Refining a nanobody against a Pleosporales 2EXR domain-containing protein

The surface this nanobody covers on its target, a 2EXR domain-containing protein from Pleosporales, spans helices, strands and loops. It includes a methionine and a tryptophan among many acidic side chains. All structures and effects on binding described here are a computer model's estimates, and none has been measured.

The target sequence is: MTVEPRTVNAELTHQTPTDREYYLISSTLVPAVLQACREAQNHGLYQKAFSELAVHGHGAQYVWVDFATDTIDIGESMFDSFKPVASSIQHLRFAREMQAEWFYHTEVEDVKYFVNAKEIWVVPLDGLFSCVGATEEHYWPCGDESVFFIDPDNRERVFRGPDGEDEIDTMYGPKEGMSR

The starting nanobody is: QVQLVESGGGLVQAGGSLRLSCAASGNISNVYYVGWYRQTPGSQRELVATIKMSPDEPAGNTNYVDSVKGRFTISGDNAKNTVYLQMSSLKPEDTAVYYCNLHQFDPDIGKRQDYWGQGTQVTVSS

A model of the two together, with the target as the first chain:
């Protein structure tokens, strides 16, 4: 069996019906090696993570993660909800409207909770051009060269750091014309 | 659903002070963002100040536009879900309708939502 880096979905976007508590959900399948072999579970190839976020009886109670290699995709979940586990995440992915006033001026500061992030992957829901200036304008614990911008319309297209922002600006910049 | 009620507007002389309040009720998350905006006739709404409301960070993260820094103070009372804008050293150019906005991740629909109050008039006479 081959163990490869994965993107692991872990979201706090749903609430319990009665107490309205956010609970953990994951759309990511359990790694095939863990499904096929109990000894792989016992050898610690992956760990059970995020139990601190779980709500008994609702959603996932944990997610299988290799923090050294797996990218944790929190989607649109609030960064503040991940504060209890943020220091464990080395490869973070999230989705935001990057130029929305609430993200740009306020919520983006909570990215600081991910003190051990080596990479941060951004899906700009308001389009790639919204990422221009992001590394200069905001603090990124992983460093500017380790911030990646994913094309929301083609998730295989990725732009890296300040050079990636320059490429985006060239492709979509206002000086290229109003008709674009 | 969330309802916002602004209060505290009125007429004041230049150099004076006013305190605006924004009281939120309804299905409010434990972490949310509140902002004060202002608008004059014929212009777009403009941001004035923001605060993050969180039980873990009672002082909140605040932000101000340059034109009000040092004159306006935004603050919150988590227990009441109420945000205040203390306006001091008021100038005629601060005359506007002031709106409260609440931004949160709406748990009922799984998306971020903005809620707006009806606005309160602030008039600063020379």
């Amino acid at each position: 069996m081959t163990v490869e880096p994965r993107t692991v979905n872990a979201e706090l976007t749903h609430q319990t019906p009665t107490d309205r508590e956010y609970y953990l959900i994951s759309s990511t399948l359990v790694p095939a090696v863990l499904q096929a072999c109990r000894e792989a579970q016992n050898h610690g190839l992956y760990q059970k993570a995020f139990s601190e976020l779980a709500v008994h009886g609702h959603g996932a109670q944990y997610v299988w993660v290799d923090f050294a290699t797996d990218t944790i995709d929190i989607g649109e979940s609030m960064f503040d909800s991940f504060k209890p586990v943020a220091s464990s995440i080395q490869h973070l992915r999230f989705a935001r409207e990057m130029q929305a006033e609430w993200f740009y001026h306020t919520e983006v500061e909570d990215v600081k909770y991910f003190v051990n992030a080596k990479e941060i992957w951004v899906v700009p829901l308001d389009g790639l051009f919204s990422c221009v200036g992001a590394t200069e304008e905001h603090y990124w614990p992983c460093g500017d060269e380790s911030v990646f911008f994913i094309d929301p319309d083609n998730r295989e297209r990725v732009f890296r750091g300040p050079d990636g922002e320059d490429e985006i600006d060239t492709m979509y910049g206002p000086k290229e014309g109003m008709s674009r | 659903q969330v309802q916002l009620v602004e209060s505290g507007g009125g007429l004041v002389q230049a150099g004076g002070s006013l305190r605006l309040s924004c009281a939120a009720s309804g299905n409010i998350s434990n972490v949310y963002y509140v902002g004060w905006y202002r608008q004059t006739p014929g212009s777009q709404r403009e941001l004035v100040a923001t605060i993050k409301m969180s039980p873990d960070e009672p002082a909140g993260n605040t932000n101000y536009v340059d034109s009000v820094k040092g004159r306006f103070t935004i603050s919150g009372d988590n227990a009441k879900n109420t945000v205040y804008l203390q306006m001091s050293s008021l100038k005629p150019e601060d005359t506007a309708v002031y709106y409260c906005n609440l931004h949160q991740f709406d748990p009922d629909i799984g998306k971020r939502q903005d809620y707006w109050g009806q606005g309160t008039q602030v008039t600063v006479s020379s």

Residues are numbered sequentially along each chain, without an antibody numbering scheme. Each round alters the incumbent, the best design so far, and is judged against it.

Round 1 changes tyrosine 33 to aspartate in CDR1, the first binding loop, and is predicted to weaken binding greatly. The tyrosine lies against the target's Met78, Thr106 and Glu107; with aspartate, the nanobody cannot be placed reliably. A short, negative side chain probably suits this acidic neighbourhood poorly.

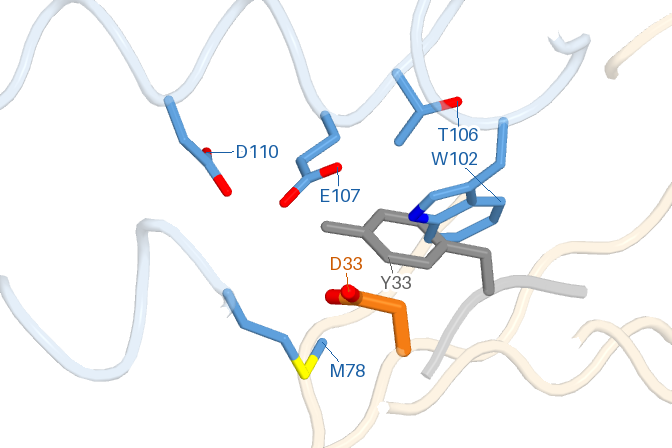
Tyrosine 33 (old side chain, gray) to aspartate (new, orange), with target Met78, Thr106 and Glu107 in blue. Each close-up shows one of several predicted models, with close polar atoms joined by dashes; the text counts only contacts that most of the models share.

Round 2 changes tyrosine 33 to glutamine, and the predicted effect is neutral. Glutamine gives up the ring's contacts but rests on the target's Trp102 and hydrogen-bonds to its backbone, which may compensate. Tyrosine stays.

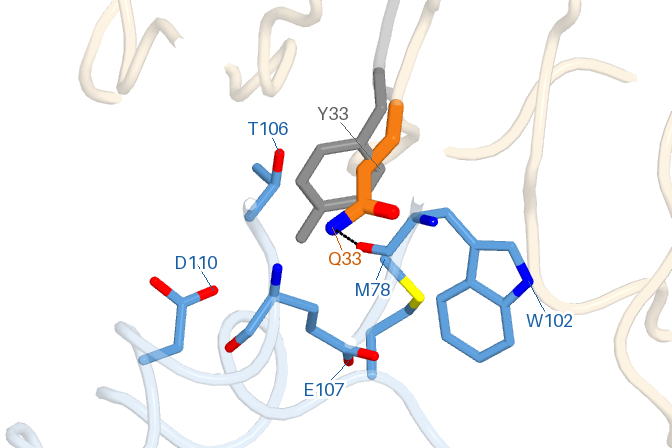
Tyrosine 33 to glutamine, with target Met78, Trp102 and Thr106.

In round 3, aspartate 108 to glutamate in CDR3 leaves predicted binding about the same. Aspartate forms a salt bridge with the target's Arg20, whereas the longer glutamate finds no lasting partner, suggesting that the bridge contributes little. The incumbent stands.

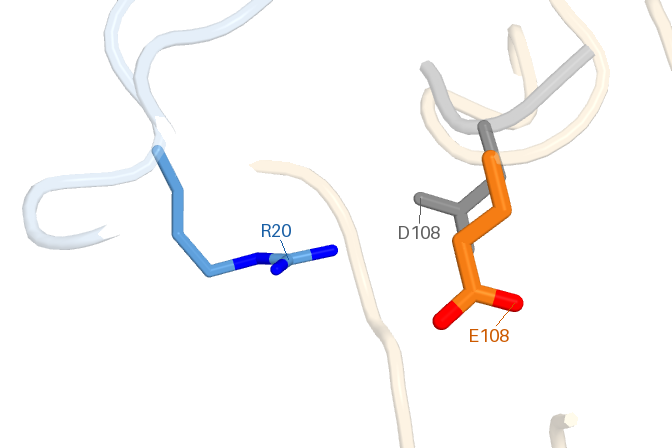
Aspartate 108 to glutamate, with target Arg20.

Round 4, valine 31 to leucine in CDR1, is predicted to strengthen binding. Leucine keeps valine's contacts with the target's Met78 and Asp80 and also reaches Ser81, so the longer nonpolar side chain plausibly fills the space better. Nearby, the backbone of binder Ile28 gains a hydrogen bond to target Arg20. This design becomes the incumbent.

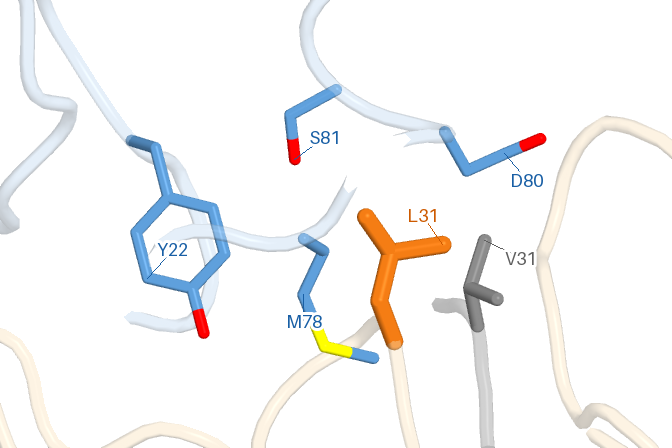
Valine 31 to leucine, with target Met78, Asp80 and Ser81.

Round 5 changes histidine 103 to valine in CDR3 and is inferior by the score. Histidine both leans on the target's Trp102 and hydrogen-bonds to it. Valine still touches the tryptophan but has no polar group to offer, the likely cost. Histidine is retained.

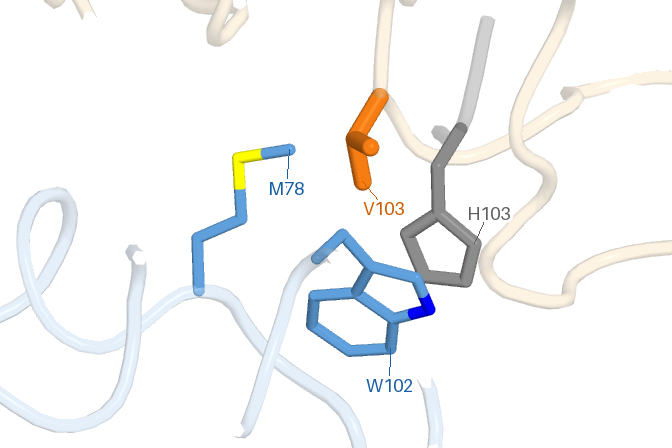
Histidine 103 to valine, with target Met78 and Trp102.

Round 6 combines asparagine 27 to serine, asparagine 30 to serine and tyrosine 33 to phenylalanine in CDR1 with glycine 110 to asparagine in CDR3. The predicted effect is positive, and all four are carried forward. Phenylalanine covers the same target residues as the incumbent's tyrosine, Met78, Trp102, Thr106 and Glu107, so the hydroxyl appears dispensable. Binder position 27 loses its hold on target Pro17, while positions 30 and 110 remain at the margin. No single change can be credited.

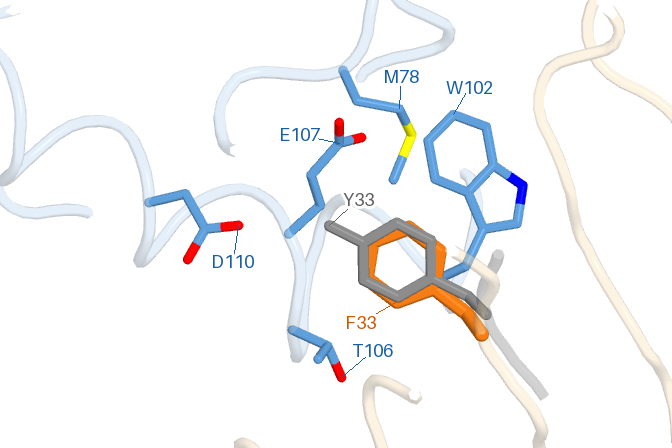
Tyrosine 33 to phenylalanine, with target Met78, Trp102, Thr106 and Glu107.

In round 7, arginine 112 to glutamine in CDR3 is predicted to weaken binding sharply. Arginine forms a salt bridge with the target's Glu107 and lies along its Arg96, despite their like charges. Glutamine keeps a hydrogen bond to the backbone of target Glu76 and touches Met78, but loses both other interactions. It may simply replace too little of arginine's packing, and it is discarded.

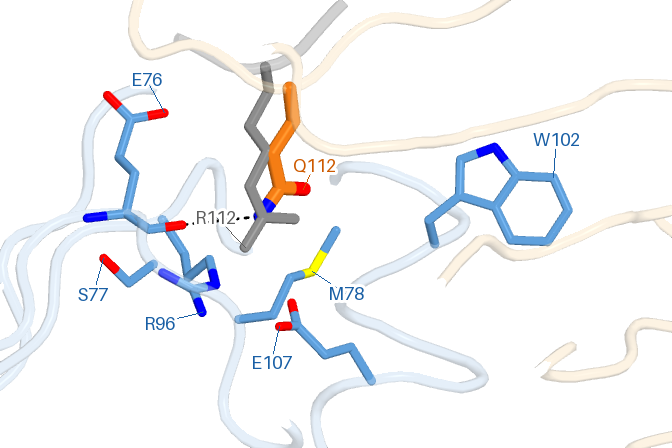
Arginine 112 to glutamine, with target Glu76, Arg96 and Glu107.

Round 8 changes serine 27 to asparagine, phenylalanine 33 to tyrosine, asparagine 110 to glycine and arginine 112 to glutamine. It is far inferior by the score. The tyrosine hydrogen-bonds to the target's Asp80 and Asp110, but glutamine again lacks contact with target Arg96 and Glu107. Given round 7, that change could account for the loss.

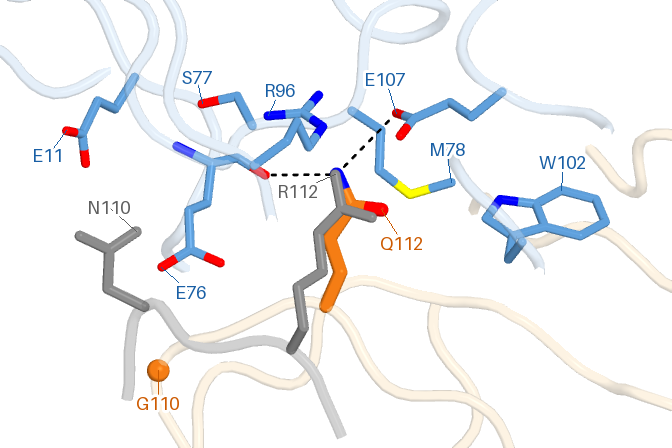
Arginine 112 to glutamine and asparagine 110 to glycine, with target Glu11, Glu76 and Arg96.

For round 9, lysine 111 to asparagine in CDR3, the predicted effect is strongly negative. Both side chains only graze the target's Glu76, so their direct contacts do not explain the result. Losing a positive charge near an acidic surface may matter, as may binder Phe105 slipping off target Met78. Lysine stays.

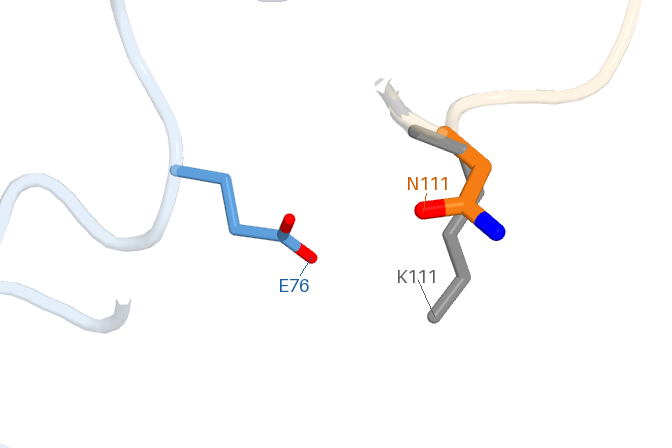
Lysine 111 to asparagine, with target Glu76.

Round 10 brings together leucine 31 to valine, phenylalanine 33 to tyrosine, phenylalanine 105 to tyrosine in CDR3 and arginine 112 to glutamine. Binding is predicted to weaken greatly. Binder Tyr105 adds contacts with the target's Thr13 and Tyr22, but valine loses target Met78, and glutamine leaves target Arg96 and Glu107. With that costly glutamine present, Tyr105 cannot be judged separately.

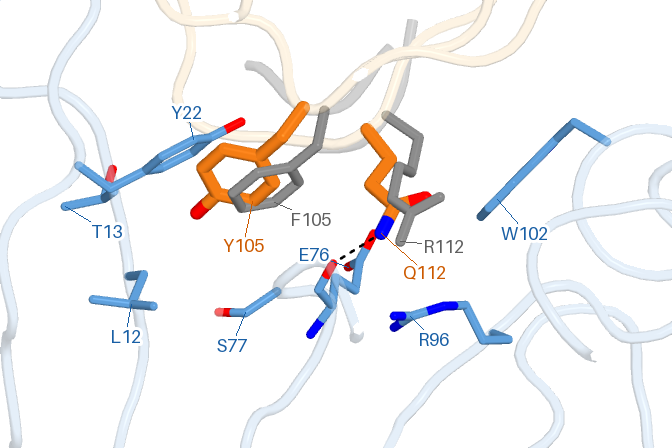
Phenylalanine 105 to tyrosine and arginine 112 to glutamine, with target Thr13, Tyr22, Glu76 and Trp102.

Round 11, phenylalanine 105 to alanine, is far inferior by the score. The ring spreads over the target's Glu76, Ser77 and Met78. Alanine leaves that loop, touching target Tyr22 and bonding through its backbone to Gln15. A methyl group is probably too small to anchor CDR3 in the same place, and the ring is kept.

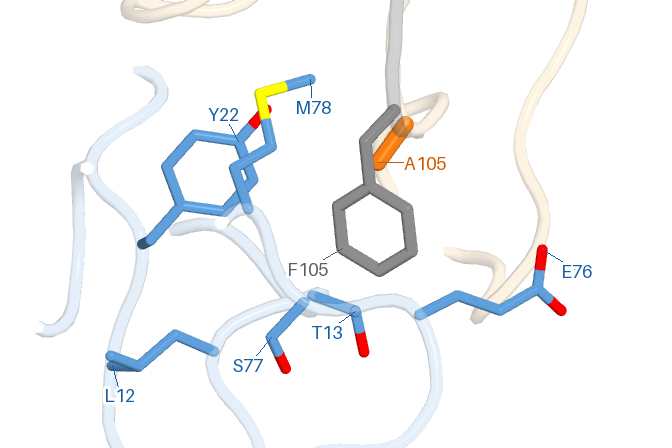
Phenylalanine 105 to alanine, with target Tyr22, Glu76, Ser77 and Met78.

Round 12 changes arginine 112 to isoleucine and is predicted to strengthen binding. Isoleucine nestles against the target's Glu76, Arg96 and Trp102, with its backbone hydrogen-bonded to Glu76. The salt bridge to target Glu107 disappears, but so does the positive charge beside Arg96. Since glutamine also removes that charge and fares badly, nonpolar packing is the likelier source of the gain. Ile112 enters the incumbent.

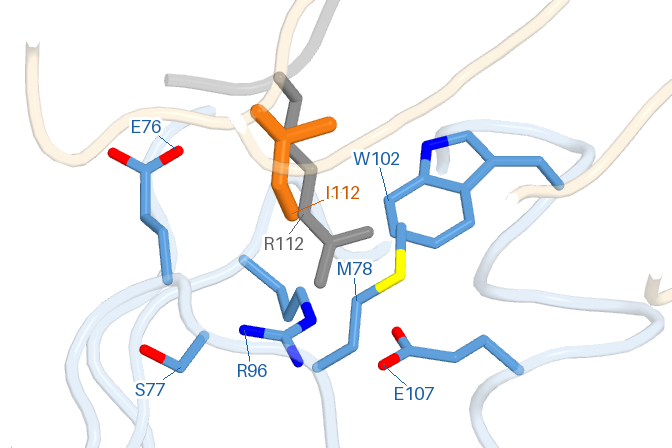
Arginine 112 to isoleucine, with target Glu76, Arg96 and Trp102.

Round 13 changes serine 30 to phenylalanine, lysine 111 to histidine and, in CDR2, threonine 50 to serine and lysine 52 to leucine. The predicted effect is strongly negative, and no dependable arrangement of the complex emerges. In the incumbent, Thr50 hydrogen-bonds to target Thr106, Lys111 pairs with target Glu76, and Lys52 bridges target Asp80 and Asp110 while bonding to Tyr113. Removing both lysines is a plausible cause, though the round isolates neither.

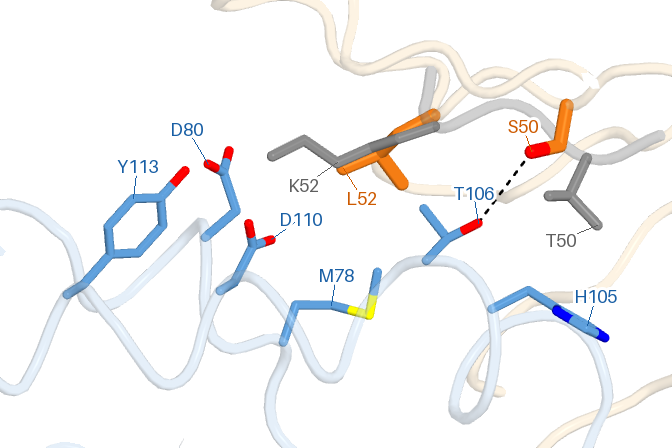
Lysine 52 to leucine and threonine 50 to serine, with target Asp80, Thr106, Asp110 and Tyr113.

In round 14, serine 29 to tyrosine in CDR1 is about level by the score. Serine hydrogen-bonds to the target's Tyr22, and tyrosine trades that bond for broader contact with target His14, Arg20 and Tyr22. The exchange seems roughly even, and serine remains.

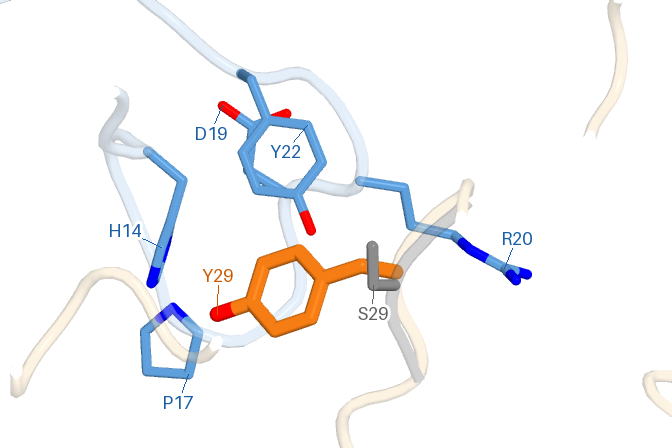
Serine 29 to tyrosine, with target His14, Arg20 and Tyr22.

Round 15 combines serine 27 to isoleucine with three CDR3 changes: glutamine 104 to phenylalanine, phenylalanine 105 to tryptophan and isoleucine 112 to arginine. It is predicted to weaken binding substantially. Binder Ile27 touches target Pro17 without serine's hydrogen bond, and position 104 stays peripheral. The tryptophan loses packing with the target's Tyr22 and Ser77, while arginine returns a like charge beside its Arg96. Undoing round 12 probably contributes, but the shares are unknown.

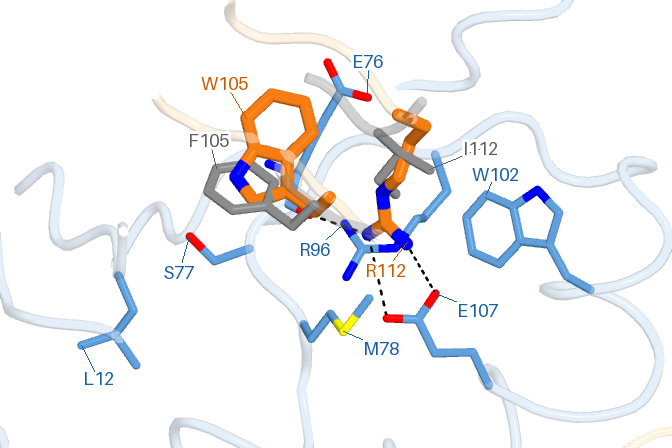
Phenylalanine 105 to tryptophan and isoleucine 112 to arginine, with target Glu76, Ser77 and Arg96.

Round 16, phenylalanine 33 to valine, has a strongly negative predicted effect. Valine still meets the target's Trp102 and Thr106 but falls short of Met78 and Glu107, and binder Lys111 and Ile112 lose contacts too. Since glutamine is tolerated in round 2, the problem may be valine's short, branched shape more than the missing ring.

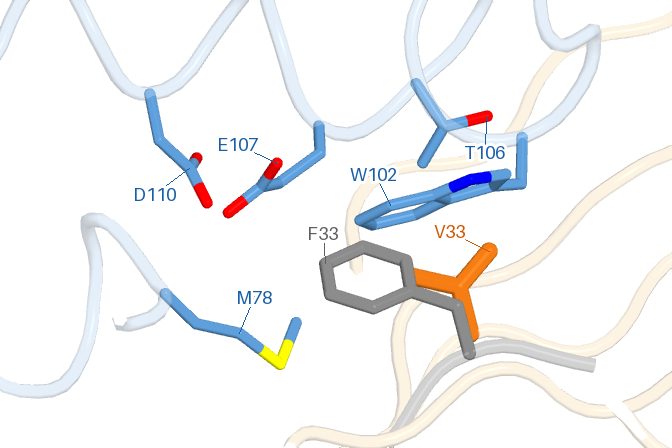
Phenylalanine 33 to valine, with target Met78, Trp102, Thr106 and Glu107.

Round 17 changes lysine 111 to leucine and is inferior by the score. In this incumbent, lysine rests against the target's Glu76 and forms a salt bridge with it, whereas leucine hardly reaches it. Together with round 9, this suggests that the positive charge is useful.

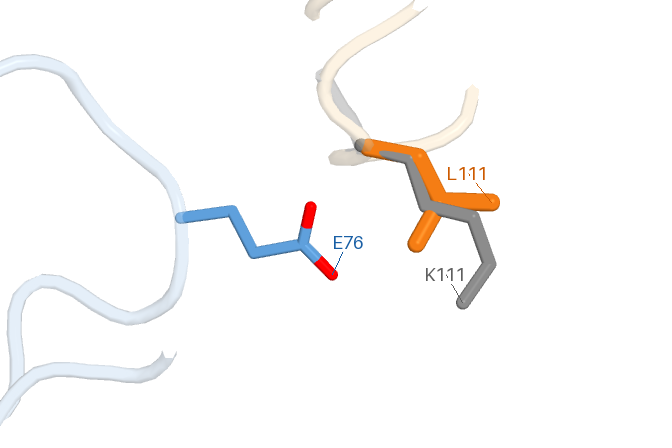
Lysine 111 to leucine, with target Glu76.

Round 18 changes serine 30 to alanine and, in CDR3, phenylalanine 105 to serine, proline 107 to asparagine and lysine 111 to methionine. Binding is predicted to weaken greatly. Alanine gains contact with target Arg20, but the ring and proline give up their packing on the target's Thr13, His14, Tyr22, Glu76 and Ser77, leaving only backbone hydrogen bonds. The salt bridge to target Glu76 also goes. Earlier single changes make positions 105 and 111 likely contributors.

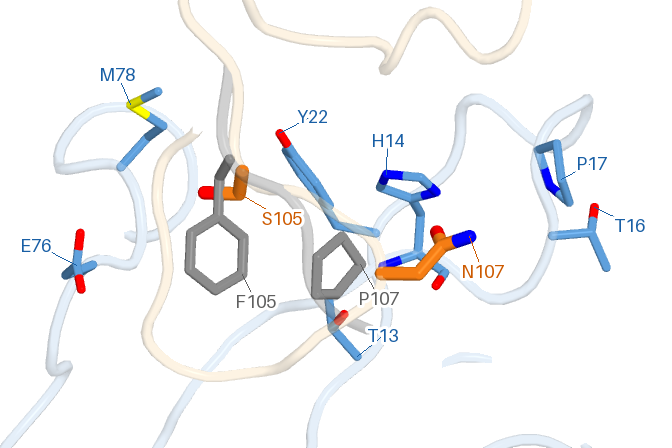
Phenylalanine 105 to serine and proline 107 to asparagine, with target Thr13, His14 and Tyr22.

The best design is the incumbent from round 12, far superior to the start by the score and with a confidently modelled interface. It carries Ser27, Ser30, Leu31, Phe33, Asn110 and Ile112.

Its sequence is: QVQLVESGGGLVQAGGSLRLSCAASGSISSLYFVGWYRQTPGSQRELVATIKMSPDEPAGNTNYVDSVKGRFTISGDNAKNTVYLQMSSLKPEDTAVYYCNLHQFDPDINKIQDYWGQGTQVTVSS

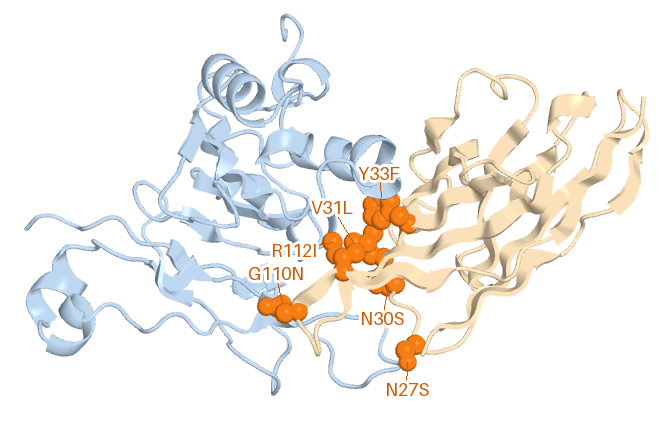
The final complex, with the target pale blue, the binder pale orange and side chains that differ from the start as orange spheres.

Against this target, the predictions favor nonpolar packing around its Met78 and Trp102, with positive charges facing the nearby acids. On the binder, that means leucine at 31, a large uncharged residue such as phenylalanine at 33, phenylalanine at 105 and isoleucine at 112. They also favor histidine at 103, which can hydrogen-bond to target Trp102, and lysine at 111 near target Glu76. Binder Lys52 looks well matched to target Asp80 and Asp110, although it is never changed alone. Positions 29 and 108 tolerate the alternatives tried. The predictions disfavor short or acidic side chains at 33, small ones at 105, uncharged ones at 111 and glutamine at 112.